# Reshaping a nanobody against a DUF192 protein

The target is a DUF192 domain-containing protein from Clostridia, and the sequence used may be just one domain of it.

Target sequence: MKVTNLANGKTVAEKVSVAKSFLKRAKGLLFSPPLKENRGLWIEPCNAVHTFFMSYDIDVIFLSENCEVLHIIESMKPWKISKIVPESKAVLELPAGTAKRIPINIGDRFRLLSEDEQTN

Starting nanobody: QVQLQESGGGLVQAGGSLRLSCAASGRTSSLHMVGWFRQAPGKEREFVATVIGEPDTIVYADFVKGRFTLSRDNAKNMVYLQMNSLKPEDTAVYYCGAAVGGRSFATTEIYAYWGQGTQVTVSS

In silico complex, binder last:
């Protein structure tokens, strides 16, 4: 899944893994791979995250039901717990520094694109 | 399979205290989080507190504001919620939930196992 920022037309991540099923949500904690450049993890439903068992920083983007950015944690350290963002329906986790580089700001809206749309 | 059983609910006057207990049985070694949610009539189940991982890390909802204390006794497979300075708005059915993993902690969907609930009623 590709994610773009509609505020500036820039790509947020080229290949985002989606954790919507109970099984994917349950497994992610124990064997979460390092986030690589141009990749991300979309967690839904989600309004708070923790970074237990991680060994690297991530950017954490809290999104409304309409994919509007509600809150941003830049460079969230391992072994931390986020605040609860009550209106958040999904979280996009990105490599640390992504939110500054794109950029991503509160109030921006994201567009999600299938892999078929990305290739042609 | 994991089974959860809540106890300790009841009727108490405003300003009073209750201690809720959650007994876990079955395949409890797979549990990563055990926590409490509550549901008032006509409302959705809302997050109260949870304990995550090893060593125990405890997270509270903002409305708790130091009034509740969560603790875990791993030897007995018990999780306790000590509720002090109770208010009428704390009246709800309190549910114990448990999760085997995940990156979220404050939404019901991550919790695979639930107890039947225990009623807490706080009179003014």

The site is mostly loops, including target residues 45–54, I81 and I84. Beside them lie a helix bearing F22 and R25, and strands bearing I43 and E93. The nanobody approaches mainly through CDR3, with help from its other loops. Numbering runs sequentially along each chain, not by an antibody scheme.

All structures and effects here are inferred from computer predictions, not measured. Every swap is in the nanobody, and each design is built on and compared with the current lead, initially the starting sequence.

## What does I110V do?

Predicted binding is unchanged. In CDR3, I110 rests against target R25, while the shorter valine finds no steady partner. That contact appears dispensable, and the starting sequence remains the lead.

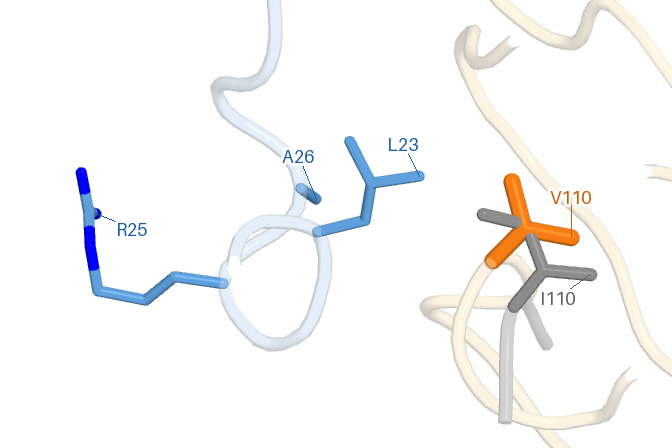
I110V near target L23, R25 and A26, with the old side chain gray, the new one orange and target residues blue. Here and below, any dashes link polar atoms that lie close in one sampled model; the text goes by what most predictions agree on, which may be fewer bonds.

## How do E109D and I110M fare?

Predicted binding is far weaker. These CDR3 neighbors originally touch target P45 and R25, respectively. The variant cannot be placed reliably on the target, so contacts offer no explanation.

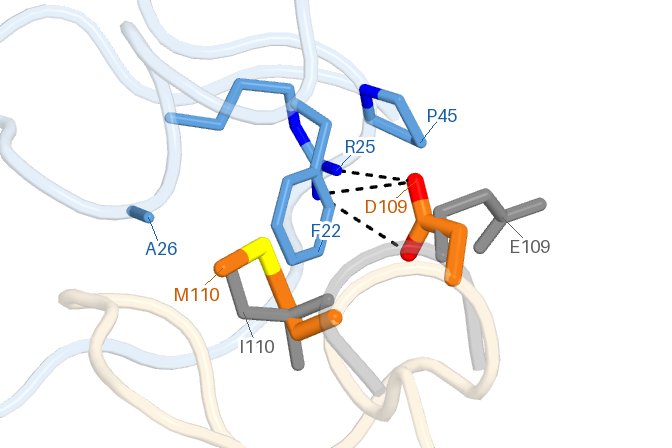
E109D and I110M with target F22, R25, A26 and P45.

## What about G101F and F105V?

Predicted binding is sharply reduced. In CDR3, G101 only grazes target A26 and L29, while F105 lies against target A48, V49, I81 and I84. No trustworthy pose emerges. Added bulk at 101 or the missing ring at 105 could be responsible.

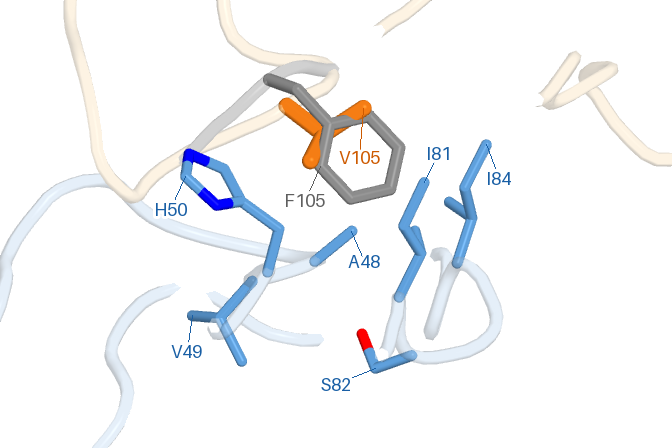
F105V among target A48, V49, H50, I81 and I84.

## What comes of H32F and P55V?

Predicted binding is improved. In CDR1, H32 touches target L29 and F53, whereas phenylalanine meets target H50 and F53. In CDR2, P55 has no regular partner, but valine reaches target F52 and W79. Both swaps put nonpolar surface against aromatic rings, so either may help, even as CDR3 loses some contacts. This becomes the current lead.

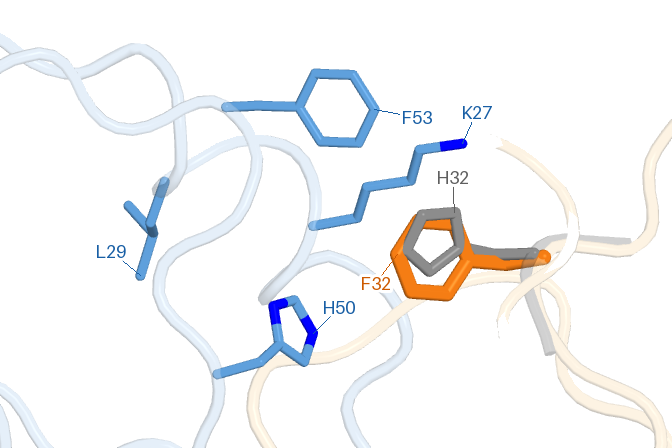
H32F beside target L29, H50 and F53.

## Do T57I and I110D make a difference?

Predicted binding is unchanged. In CDR2, isoleucine adds target F52 to threonine's contact with target I81. Position 110, unengaged in the current lead, gains a salt bridge to target R25. Losing a hydrogen bond from nanobody S104 to the backbone of target A48 may offset these gains. Neither swap is kept.

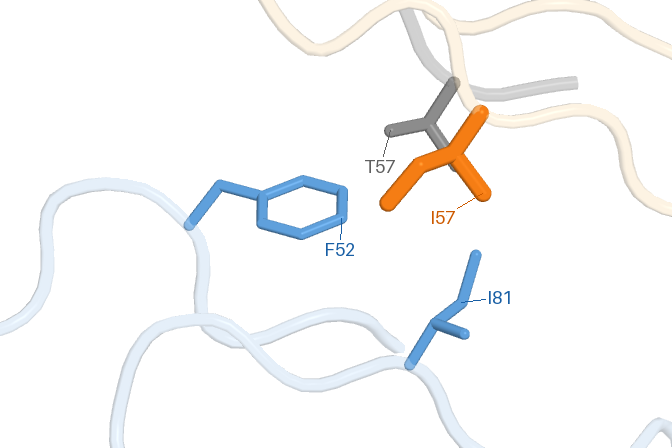
T57I next to target F52 and I81.

## What happens with T107V?

Predicted binding is much weaker. T107 in CDR3 only brushes target P45, C46 and N47. With valine, those contacts fade and the nanobody shifts on the target. Replacing a hydroxyl with a methyl may disturb the loop's shape, but such light contacts do not explain so large an effect.

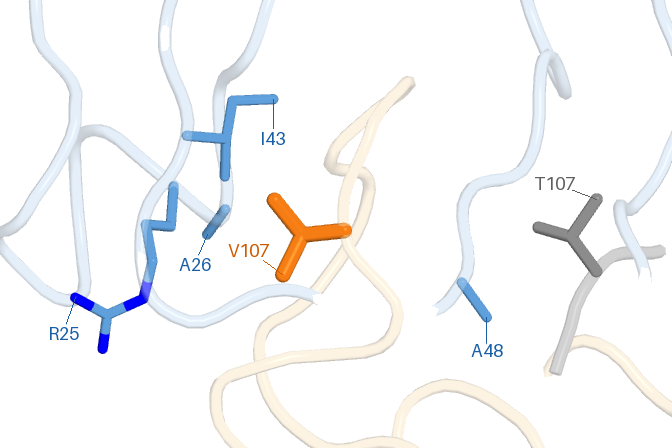
T107V in superimposed designs, with target R25, A26, I43 and A48.

## Where do E109A, I110D and A112L take us?

Predicted binding is stronger. Alanine at 109 keeps the glutamate's contact with target P45 but not S21. D110 again pairs with target R25. Leucine at 112 settles against target F22, where alanine merely skimmed target K24.

Opposite charges and a nonpolar contact plausibly suit this helix, though no swap can be credited alone, and D110 brought no net gain earlier. All three enter the current lead, in which nanobody V55 no longer holds its target contacts.

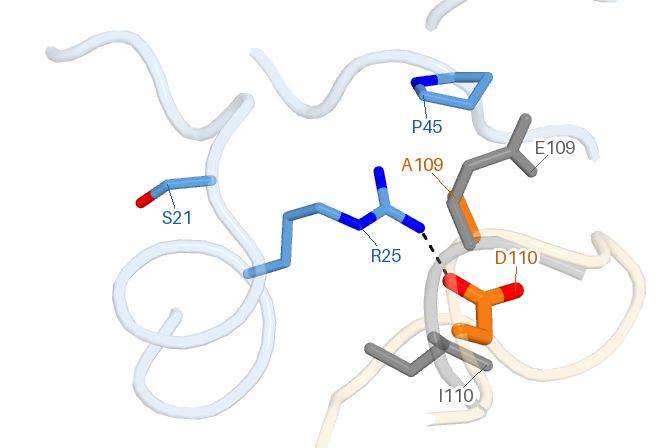
E109A and I110D with target S21, R25 and P45.

## How does the site take G102F and A109Y?

Predicted binding is reduced. In CDR3, G102 hydrogen-bonds through its backbone to target A26 and H50. Phenylalanine adds contacts with target R25, L29 and I43 but loses the A26 bond, and nanobody R103 loses one bond to the backbone of target H50. Tyrosine at 109 still touches just target P45. The extra bulk may cost more in backbone fit than it returns in packing.

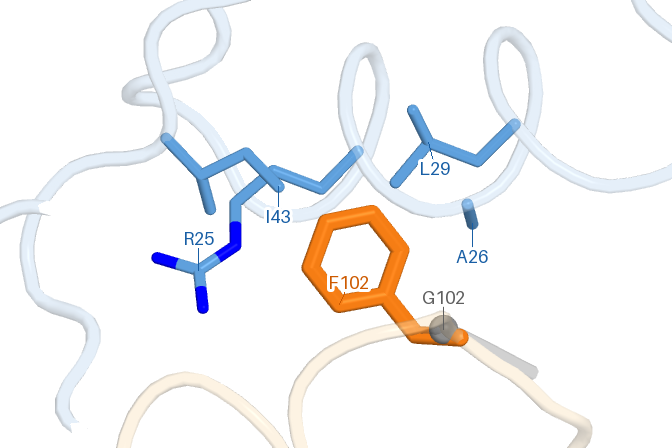
G102F amid target R25, A26, L29 and I43.

## What do I52H, F105L and Y111R bring?

Predicted binding is greatly reduced. In the current lead, CDR2's I52 leans on target F52, F105 covers the nonpolar patch around target V49 and I81, and CDR3's Y111 hardly reaches target F22. The variant's pose is too uncertain to interpret, so the cause is unresolved.

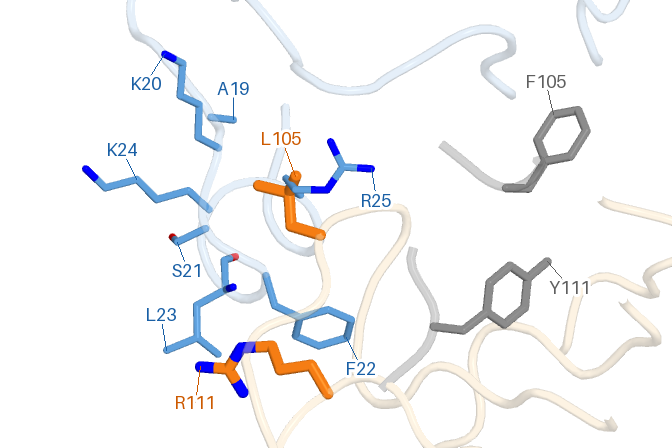
F105L and Y111R in superimposed designs, with target residues A19 through R25.

## What is the effect of R103K and D110G?

Predicted binding is far weaker. At the heart of CDR3, lysine preserves arginine's salt bridge to target E93 and hydrogen bonds to target H50, but its packing moves from target H50 and M54 to L29, I43 and V49. Glycine at 110 gives up the bridge to target R25. That loss, a more flexible loop or the absence of arginine's broad, flat tip could each contribute.

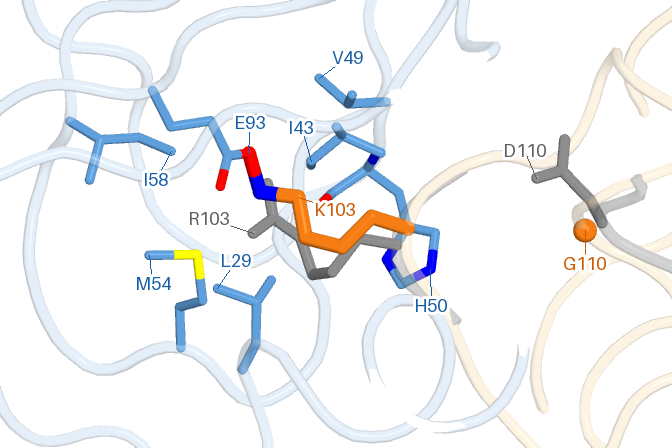
R103K and D110G, with target L29, I43, V49, H50, M54 and E93.

## What does S104I change?

Predicted binding is strongly reduced. S104 in CDR3 sits loosely among target R25, I43, P45, C46 and A48. Isoleucine presses against target R25, I43 and C46, while nanobody A109 leaves target P45. Branching so near the backbone may distort the loop despite the added contacts.

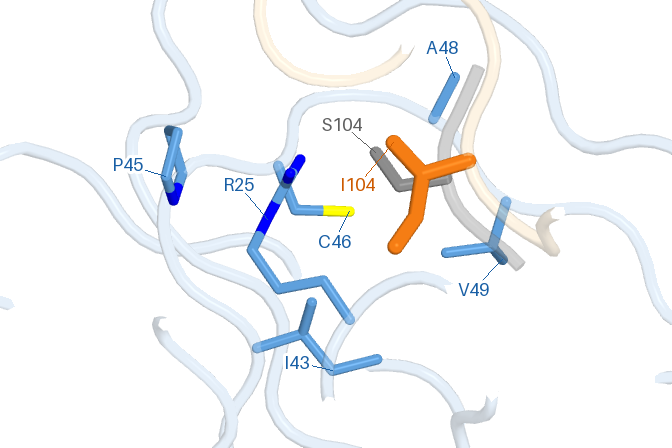
S104I among target R25, I43, P45, C46 and A48.

## And S104Y?

Predicted binding is improved. Tyrosine meets the same three target residues as isoleucine, then extends to target V49 and E93, hydrogen-bonding to the latter. This pocket seems to suit a long, flat side chain with a polar tip. The gain belongs to this single swap, which joins the current lead.

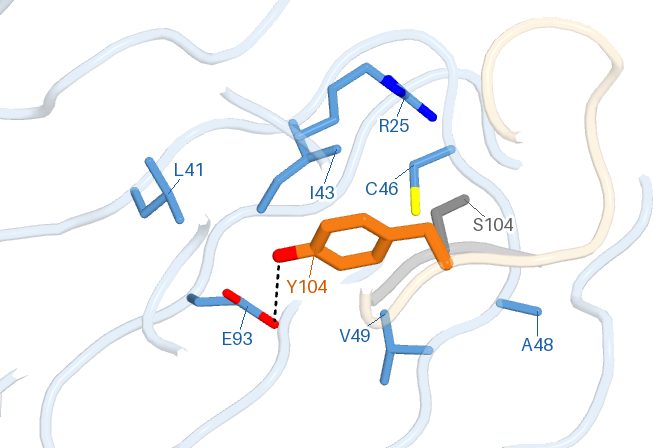
S104Y with target R25, I43, C46, V49 and E93.

## How do V59I and F105I perform?

Predicted binding is much reduced. In CDR2, V59 touches target I81 and I84, but isoleucine retains only I81. At 105, isoleucine keeps target A48 and H50 and adds a backbone hydrogen bond to A48, yet loses V49 and I81. Every design replacing F105 has fared badly, suggesting its ring matters, although each carries other swaps too.

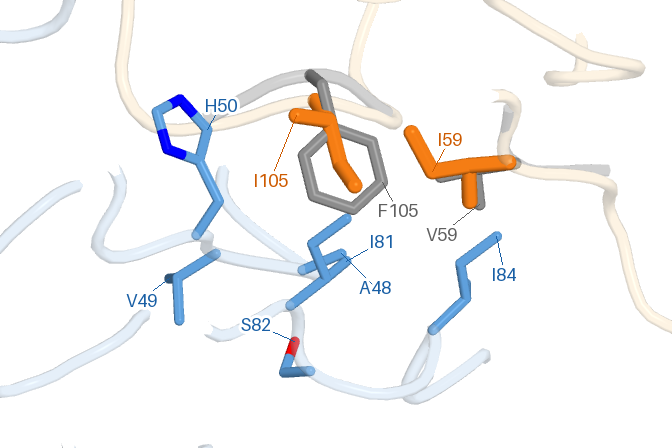
F105I and V59I facing target A48, V49, H50, I81 and I84.

## What follows from T57I and V100P?

Predicted binding is unchanged. Threonine and isoleucine at 57 both contact target F52. In CDR3, proline sits closer against target F22 than V100 does, without evident benefit. The current lead stands.

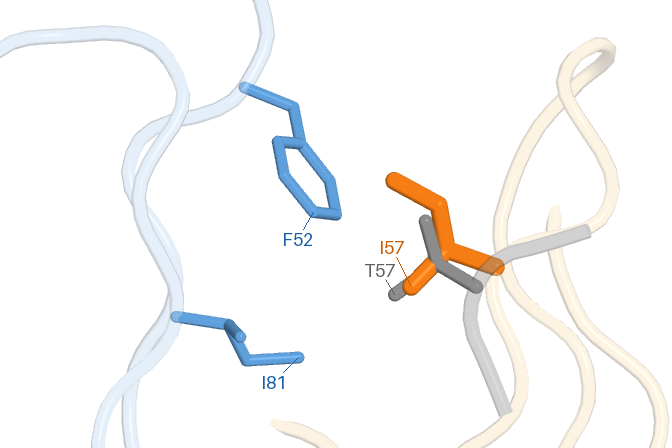
T57I alongside target F52 and I81.

## What about G101K, A109F and D110E?

Predicted binding is far weaker. All three swaps enlarge CDR3 residues: G101 near target A26, A109 against target P45, and D110, the partner of target R25. Crowding is possible, but without a dependable pose it remains a guess.

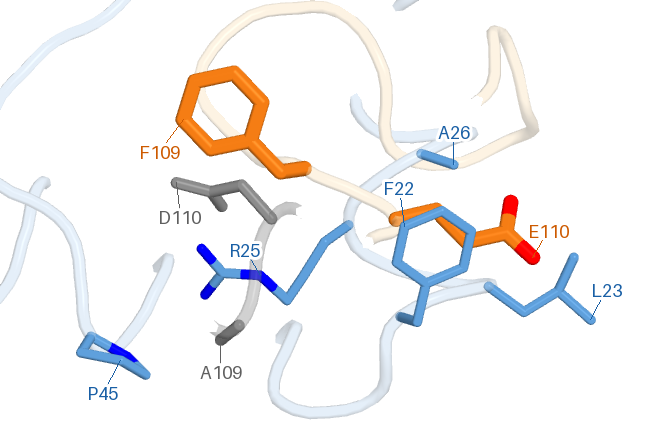
A109F and D110E in superimposed designs, with target F22, R25, A26 and P45.

## What does reverting with F32H do?

Predicted binding is unchanged. Histidine gives up phenylalanine's contacts with target H50 and F53, while nanobody V55 regains target W79. F32 thus looks optional in this setting, though the current lead retains it.

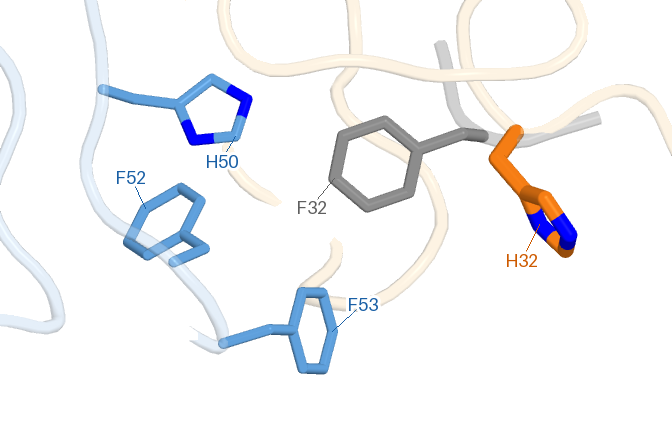
F32H near target H50, F52 and F53.

## How do I52G and L112W turn out?

Predicted binding is greatly weakened. Glycine at 52 removes the packing against target H50 and F52. Tryptophan at 112 keeps leucine's contact with target F22 and adds L23, but nanobody A99 loses F22. A gap under CDR2 is a plausible cause, as is excess bulk by the helix.

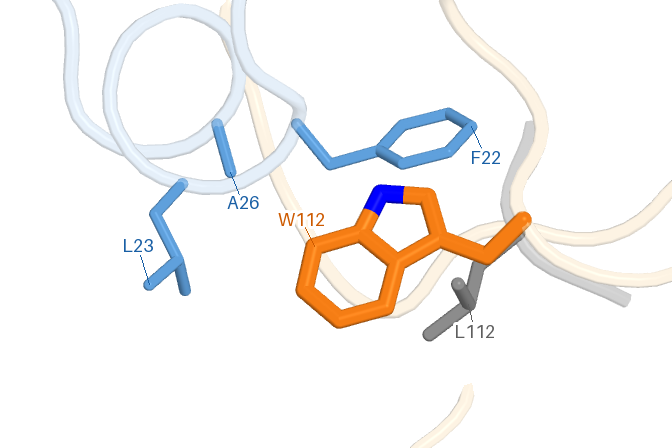
L112W beside target F22, L23 and A26.

## What this target wants

The best design carries H32F, P55V, S104Y, E109A, I110D and A112L. Its predicted binding is far stronger than the starting nanobody's, and its interface is modelled with confidence.

Final nanobody: QVQLQESGGGLVQAGGSLRLSCAASGRTSSLFMVGWFRQAPGKEREFVATVIGEVDTIVYADFVKGRFTLSRDNAKNMVYLQMNSLKPEDTAVYYCGAAVGGRYFATTADYLYWGQGTQVTVSS

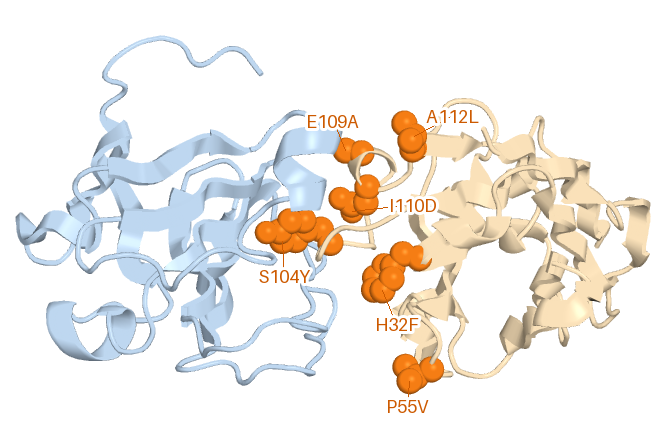
The final complex, with the target pale blue, the nanobody pale orange and changed side chains as orange spheres.

The predictions favor a CDR3 core of G102, R103, Y104 and F105. The nanobody's glycine and arginine hydrogen-bond to target H50, the arginine and tyrosine both engage target E93, and the phenylalanine covers target V49 and I81. Tyrosine at 104 has the clearest support, since it was tested alone.

Around that core, they favor nonpolar side chains at nanobody positions 52 and 59, facing target F52, I81 and I84. The combination of A109, D110 and L112 suits target P45, R25 and F22. Nanobody positions 32, 57 and 100 appear more forgiving.

The clearest things to avoid are isoleucine at 104 and valine at 107. Enlarging G101 or G102, or replacing I52, R103 or F105, also accompanies weaker predicted binding, though only in combined swaps. More contacts alone are not enough: the predictions favor side chains that fit while preserving the loop's existing hold.